Client: How does a binder grip a helical surface where a few greasy side chains lie among charges of both signs? That is the problem posed by this site on the UPF0147 protein GU362_03425, from Nitrososphaerota.

The target sequence is: MSPSNKLENEKKIEQVVQQLTPLLTNKGIPRSLRNMLKETLDQLQDNSVSPAIRAANTVSVLEEVSQDPNIPSHIRVLIWNMMSLLETIRETS

My starting nanobody, numbered sequentially rather than by an antibody scheme, is: QVQLVESGGGLVQVGGSLRLSCVVSGSVTNILFMGWYRQAPGKRREMVADIAEDGDAEYAGSVKGRFTISRDNAKKTSYLQMNNVKPEDTGVYYCRLIHNRTYWGQGTQVTVSS

Computed backbone of the complex, before any changes:
């Protein structure tokens, strides 16, 4: 049992926020994808939505971004790492 | 503590102009983006304009050519110049900044009347 599970999930979300934010100015990422990432940052910080739902929505967007052939490979790896972290967030009570 | 204060909202006639300002207070440096979003009654909040620290700006298609965003990095202030306003521009306008995360203002009402 993890009595601080909610706190751990919010910490994981904050880690992703910190990794995602610098990508928003990375001109190696196409502008349309940077805009998707900006919207995703806002969704990820919406505390009225559960961490699990925020994480799932973000993974969906990050997966779409990671599939774009114009993303540099080093950035693609960063996106995959964020997705991996978010996928550890579970809907348990 | 970071606070965003919008000003300049109000009533404006169709075809007129209005200038919104957003001042950032608190200990914040290196603001990556300053932007403006709006929300009409019964609609989702939508991006209007956004400007990076180097001046690179983005606009919603519905406002491009009519609205101009600018920022003064020294004053930690963004401006939205709204020209040739239309009824569909009516809504609550929110200042947004991205520094190490997103921060939002409380909003200022813009009402376009004919």
């Amino acid at each position: 049992m993890s009595p601080s599970n909610k706190l751990e999930n919010e910490k994981k979300i904050e880690q992703v926020v910190q990794q995602l934010t610098p990508l928003l100015t990375n001109k190696g990422i196409p502008r349309s994808l940077r805009n998707m990432l900006k919207e995703t940052l806002d969704q990820l910080q919406d505390n009225s939505v559960s961490p699990a739902i925020r994480a799932a929505n973000t993974v969906s967007v990050l997966e779409e971004v990671s599939q774009d052939p114009n993303i540099p490979s080093h950035i693609r790896v960063l996106i995959w790492n964020m997705m991996s972290l978010l996928e550890t967030i579970r809907e348990t009570s | 503590q970071v606070q965003l204060v919008e000003s300049g909202g109000g009533l404006v006639q169709v075809g007129g102009s209005l200038r919104l300002s957003c001042v950032v207070s608190g200990s914040v440096t290196n603001i990556l983006f300053m932007g403006w979003y709006r929300q009409a009654p019964g609609k989702r909040r939508e991006m209007v304009a956004d400007i990076a620290e180097d001046g690179d700006a983005e606009y919603a298609g519905s406002v491009k050519g009519r609205f101009t965003i600018s920022r003064d990095n020294a004053k930690k202030t963004s401006y939205l110049q709204m020209n040739n306003v239309k009824p569909e521009d009516t809504g609550v306008y929110y200042c947004r900044l991205i520094h190490n995360r997103t921060y939002w203002g409380q909003g200022t009402q813009v009402t376009v009347s004919s």

Consultant: It has to cover nonpolar surface while finding partners for nearby charges. The target's Leu24 and Leu41 offer the grease, Lys27, Arg31, Arg34 and Lys38 are positive, and Glu14 and Asp42 are negative. All structures and binding effects here are computed estimates, untested by experiment. Each variant builds on the best design so far and replaces it only if predicted to be better.

Client: How do A57Y and R101Q together affect recognition of the target?

Consultant: Predicted recognition suffers. In the binder's CDR3, Arg101 forms a salt bridge with the target's Glu14 and rests against Gln45, and neutral glutamine cannot supply that charge. Ala57 in CDR2 only grazes the target's Arg31. The variant has no reliable pose, and either mutation could be responsible.

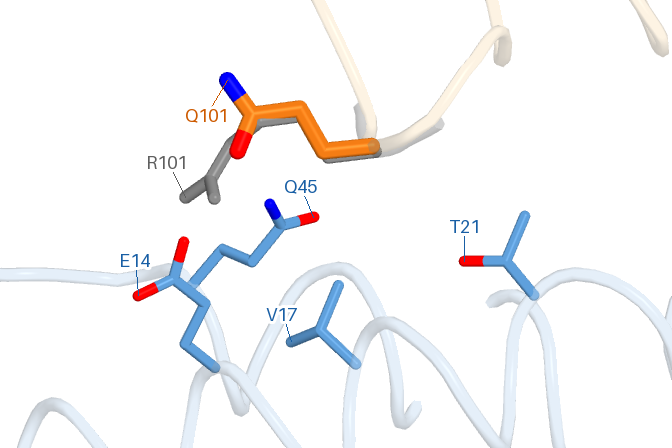
R101Q is shown with the old side chain gray, the new one orange, and the target's Glu14, Val17, Thr21 and Gln45 blue. The close-ups each come from a single predicted structure, whose polar contacts are dashed; the description keeps to bonds found in a majority of the models.

Client: Does D56F with R101N weaken binding?

Consultant: Yes, greatly, in the prediction. Asp56 in CDR2 pairs with the target's Arg31, so this variant removes charges facing both Arg31 and Glu14. No convincing pose emerges, and the separate costs are unknown.

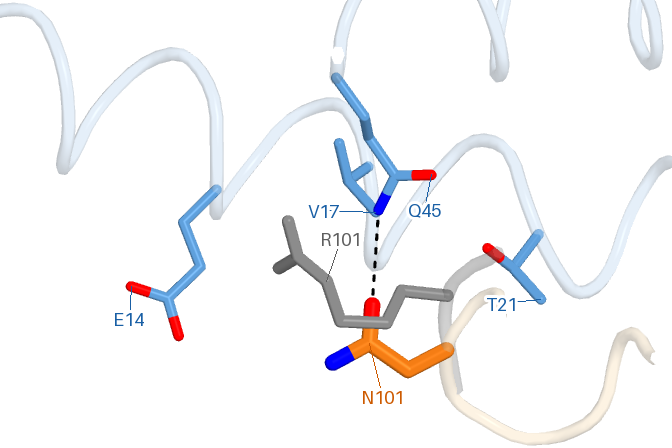
R101N is shown beside the target's Glu14, Val17, Thr21 and Gln45.

Client: Does E58Q retain, exceed or fall short of the starting design's binding?

Consultant: It is predicted to fall short. Glu58 in CDR2 also forms a salt bridge with the target's Arg31. Glutamine has nearly the same shape without the charge, so although the new pose is uncertain, the charge probably matters.

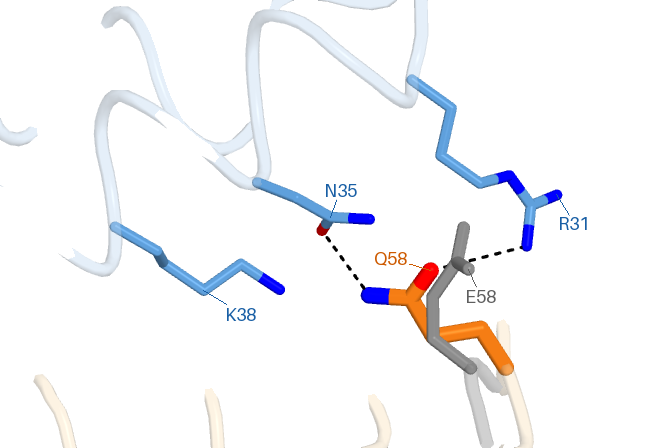
E58Q is shown near the target's Arg31, Asn35 and Lys38.

Client: True or false: F33V would outperform the best design so far.

Consultant: False, it is expected to underperform. Phe33 in CDR1 lies against the target's Leu24, Thr25 and Lys38. The variant cannot be placed with confidence, but short, branched valine plausibly lacks the reach to engage them.

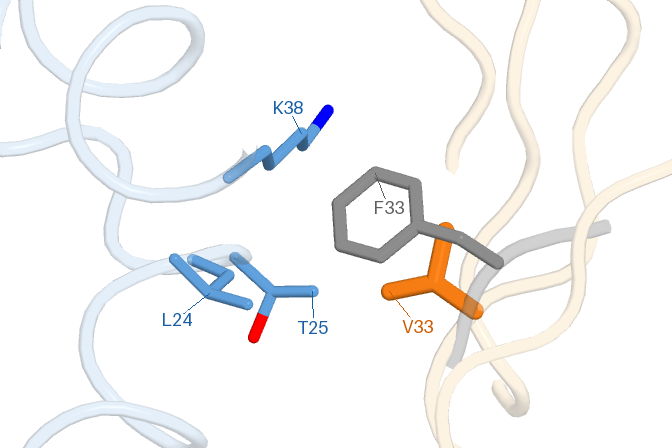
F33V is shown with the target's Leu24, Thr25 and Lys38.

Client: Could you help me understand the effect of D54W with R101K?

Consultant: Modeled recognition suffers badly, and the pose becomes uncertain. Tryptophan removes the salt bridge from Asp54 in CDR2 to the target's Lys27. Lysine keeps a positive charge for the target's Glu14 but lacks arginine's broad hydrogen-bonding tip. Either could contribute.

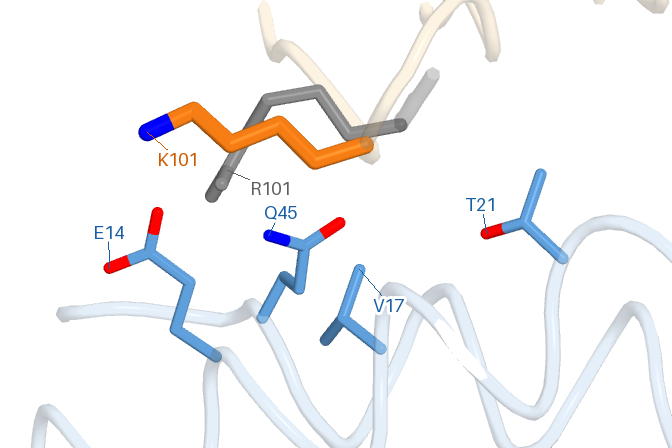
R101K is shown beside the target's Glu14, Val17, Thr21 and Gln45.

Client: Do D50S and E58W weaken binding?

Consultant: Yes, the predicted loss is large. These CDR2 acids pair with the target's Lys38 and Arg31, respectively. Neither replacement is charged, which may leave that positive patch poorly matched, though there is no trustworthy pose to inspect.

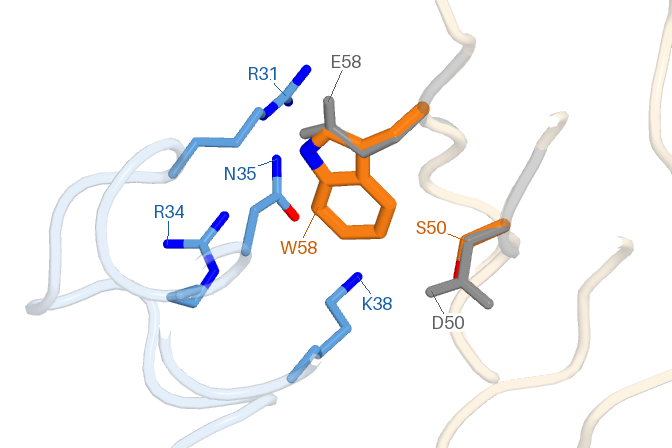
D50S and E58W are laid onto the earlier design's pose, near the target's Arg31, Arg34, Asn35 and Lys38.

Client: Where does I98V stand against the best design so far?

Consultant: It falls far short in the prediction. Ile98 in CDR3 nestles among the target's Leu24, Lys38 and Leu41. Valine is just one carbon smaller, yet no dependable pose remains, suggesting that this nonpolar patch needs a close fit.

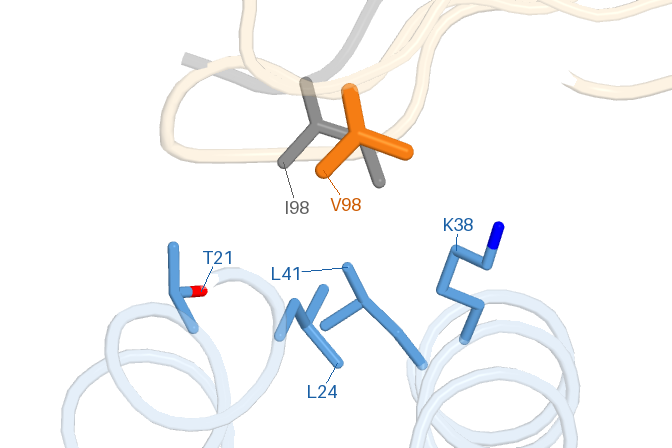
I98V is shown among the target's Thr21, Leu24, Lys38 and Leu41.

Client: True or false: N100Y would come out ahead.

Consultant: False, it is predicted to trail by a wide margin. Asn100 in CDR3 hydrogen-bonds to the target's Gln18 through its backbone. Tyrosine has the same backbone atoms, so its ring may crowd the site or reshape the loop, but the pose is too uncertain to tell.

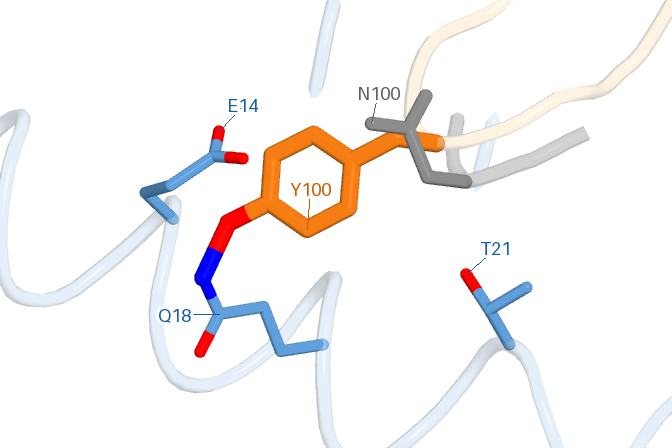
N100Y is shown near the target's Glu14, Gln18 and Thr21.

Client: I wonder what H99W does to recognition.

Consultant: Predicted recognition improves, so this becomes the best design so far. Histidine and tryptophan at this CDR3 position both only brush the target's Thr21, while the binder's Arg101 gains a hydrogen bond to the target's Gln45. The larger ring may steady the loop, since its direct contact explains little.

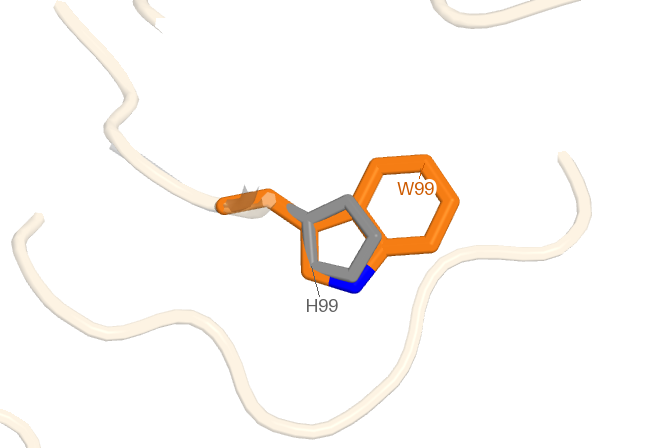
H99W is shown with no target residue close enough to draw.

Client: With Trp99 in place, does D56S plus N100H weaken binding?

Consultant: Yes, sharply, according to the prediction, and no clear pose results. Serine gives up the salt bridge to the target's Arg31, while histidine puts another ring where the binder's backbone meets the target's Gln18. Their effects cannot be separated.

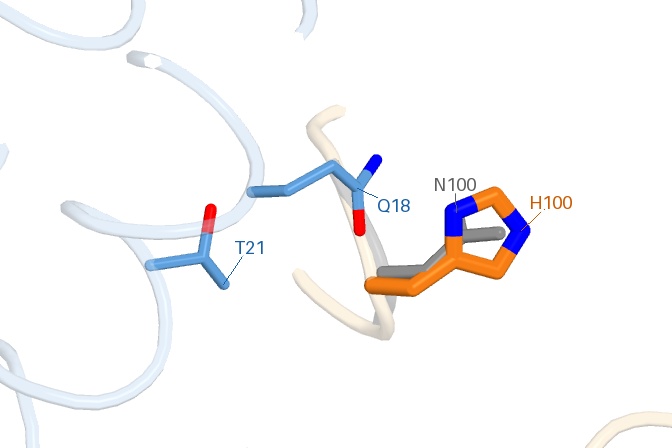
N100H is shown beside the target's Gln18 and Thr21.

Client: Does F33E with T102S retain, exceed or fall short of the best design so far?

Consultant: It exceeds it in predicted binding, and both mutations carry forward. Glu33 gives up phenylalanine's packing against the target's Leu24 but still touches Thr25 and forms a salt bridge with Lys38. Ser102 in CDR3 keeps threonine's hydrogen bond to the target's Asp42 and its backbone bond to Gln45, loses a side-chain bond to Gln45, and settles against Leu41.

Elsewhere, the binder's Arg96 bonds to the backbone of the target's Lys38, and framework Trp104 bonds to Asp42, while the binder's Ile98 leaves the target's Leu41. Better charge matching may help, but neither mutation alone can be credited.

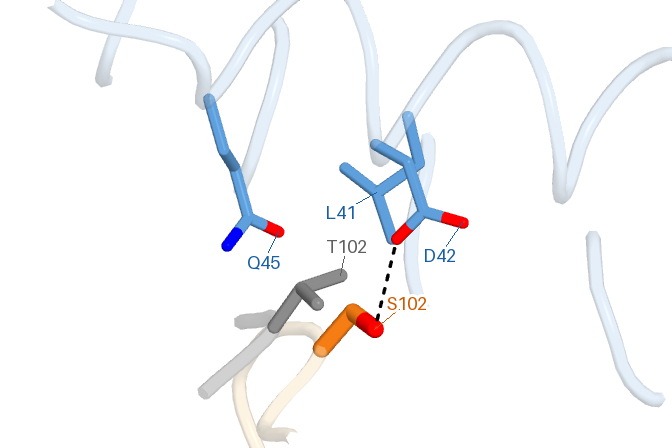
T102S is shown with the target's Leu41, Asp42 and Gln45.

Client: True or false: adding D54E and S102G would outperform that design.

Consultant: False, it is expected to do much worse. Glutamate lengthens the acid facing the target's Lys27, while glycine removes the hydroxyl that bonds to Asp42 and may loosen CDR3. With no credible pose, both remain suspects.

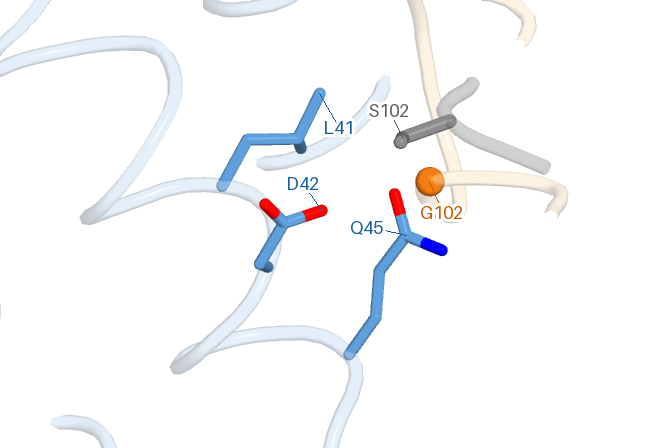
S102G is laid onto the earlier design's pose, beside the target's Leu41, Asp42 and Gln45.

Client: How does T29D affect recognition?

Consultant: Predicted recognition looks essentially the same, so Thr29 stays. Neither residue at this CDR1 position makes lasting contact with the target, so the added charge apparently finds no partner.

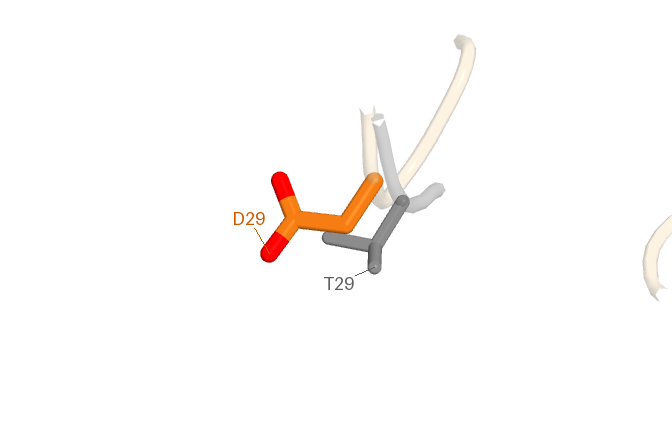
T29D is shown with no target residue near enough to draw.

Client: Do E33Y and N100L weaken binding?

Consultant: Yes, the computed drop is large. Tyr33 lies against the target's Leu24, Thr25 and Lys38 and hydrogen-bonds to the backbone of Leu24, but the salt bridge to Lys38 is gone. Leu100 loses the backbone bond to the target's Gln18 and merely skims Val17 and Thr21. The added packing seems not to repay those polar losses.

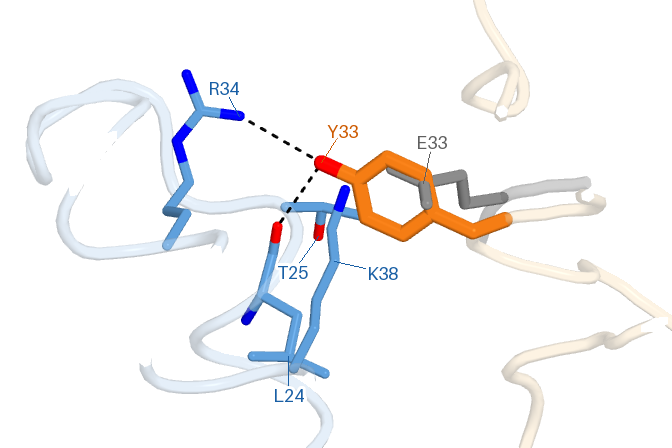
E33Y is shown with the target's Leu24, Thr25, Arg34 and Lys38.

Client: How does R101S with S102E compare with the best design so far?

Consultant: Its predicted binding falls far short, with no settled pose. Serine removes the positive partner of the target's Glu14, and glutamate puts a negative charge beside the target's Asp42. Together they probably mismatch this acidic part of the site.

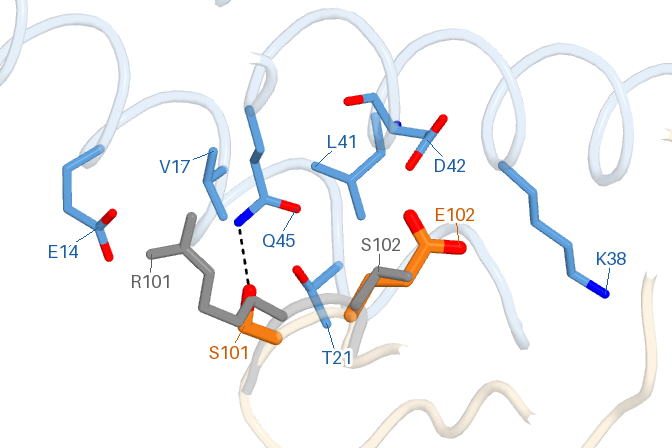
R101S and S102E are shown near the target's Glu14, Leu41, Asp42 and Gln45.

Client: True or false: I98L with S102P would do better.

Consultant: False, it would underperform heavily, as modeled. Leu98 still touches the target's Leu24 but loses Lys38. Pro102 rests against the target's Leu41 and Gln45, yet with neither a hydroxyl nor a backbone NH, it loses serine's hydrogen bonds to Asp42 and Gln45. The binder's Asp42-facing loop may shift as a whole, since Asn100 also loses its bond to the target's Gln18.

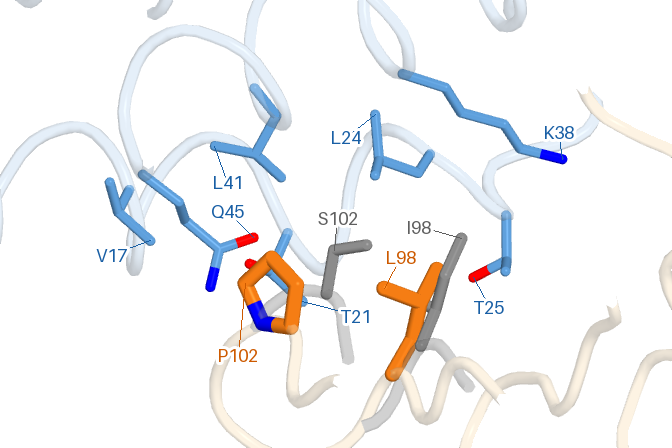
I98L and S102P are shown among the target's Leu24, Lys38, Leu41 and Gln45.

Client: What do E33F and E53I do to recognition?

Consultant: It suffers in the prediction. Phe33 regains packing against the target's Leu24 but cannot form the salt bridge with Lys38, and the binder's Trp104 loses its bond to the target's Asp42. Position 53 in CDR2 makes no persistent contact either way. That points toward Glu33 being useful, though E53I could act indirectly.

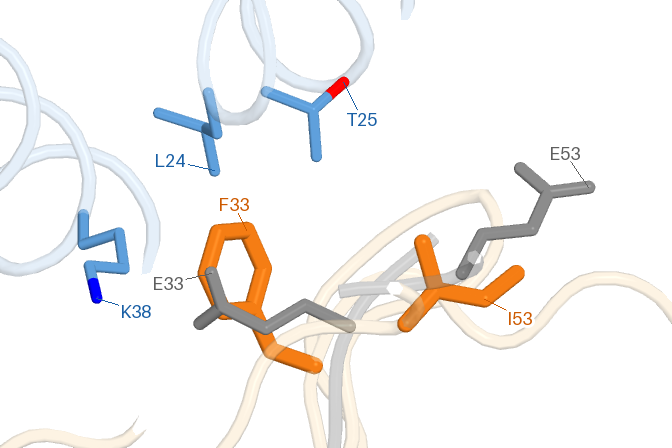
E33F and E53I are shown with the target's Leu24, Thr25 and Lys38.

Client: Does W99H weaken binding?

Consultant: Yes, the predicted penalty is large. Either ring only grazes the target's Thr21. With histidine back, the binder's Tyr59 gains a backbone bond to the target's Arg31, but Asn100 loses its bond to the target's Gln18. This again suggests that tryptophan supports the shape of CDR3.

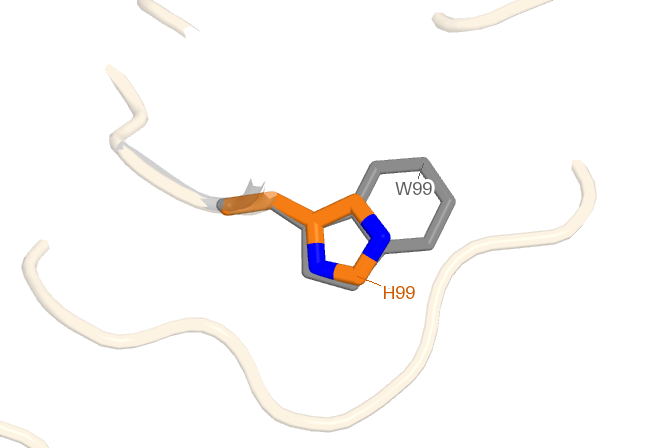
W99H is shown with no target residue within drawing range.

Client: Does D56G with N100D retain, exceed or fall short of the best design so far?

Consultant: It is predicted to exceed it, and both mutations are kept. Asp56, which by now pairs with the target's Lys27, becomes a glycine with no stable target contact. Asp100, close to asparagine in shape, preserves the backbone bond to the target's Gln18. These contacts do not explain the gain, and either mutation might drive it.

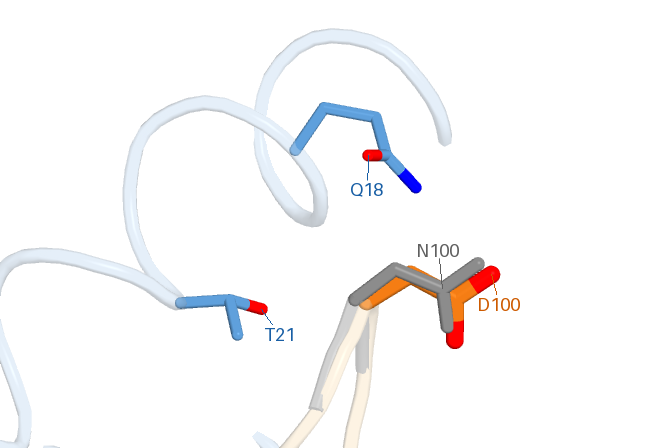
N100D is shown beside the target's Gln18 and Thr21.

Client: Which design is best overall?

Consultant: That one, carrying F33E, D56G, H99W, N100D and T102S. It is predicted to bind far better than the starting nanobody, with a confidently modeled interface.

Its sequence is: QVQLVESGGGLVQVGGSLRLSCVVSGSVTNILEMGWYRQAPGKRREMVADIAEDGGAEYAGSVKGRFTISRDNAKKTSYLQMNNVKPEDTGVYYCRLIWDRSYWGQGTQVTVSS

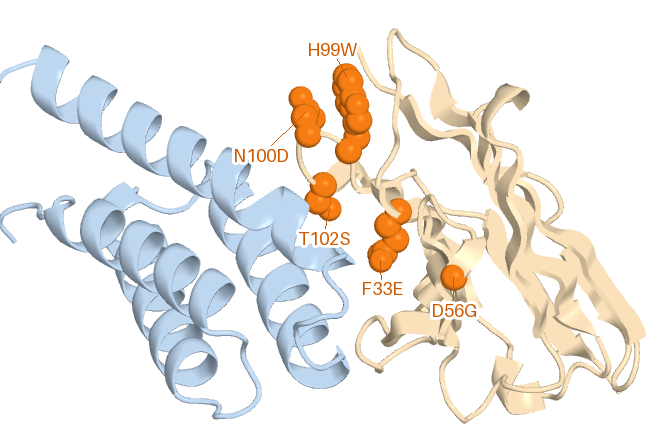
The final complex is shown with the target pale blue, the binder pale orange, and side chains that differ from the start as orange spheres.

Client: So what does this target want from a binder?

Consultant: The predictions favor matched charges around a snug nonpolar contact. The binder's Glu33 and Asp50 meet the target's Lys38, and its Glu58 meets Arg31 and Arg34. Opposite the target's acids, Arg96 pairs with Asp42 and Arg101 with Glu14, although Arg101 is only ever changed alongside another residue. Ile98 fits against the target's Leu24 and Lys38, and Ser102 offers a small hydroxyl to Asp42 and a backbone bond to Gln45.

Within CDR3, they also favor tryptophan at 99, despite its scant direct contact, and a compact aspartate or asparagine at 100. They argue against shortening Ile98, neutralizing Glu58 or putting bulky residues at 100, and, less directly, against glycine, proline or glutamate at 102. Not every salt bridge needs preserving, as Asp56 shows, but the modeled site fares best with acids facing Lys38 and Arg31 and a CDR3 that keeps its hydrogen bonds.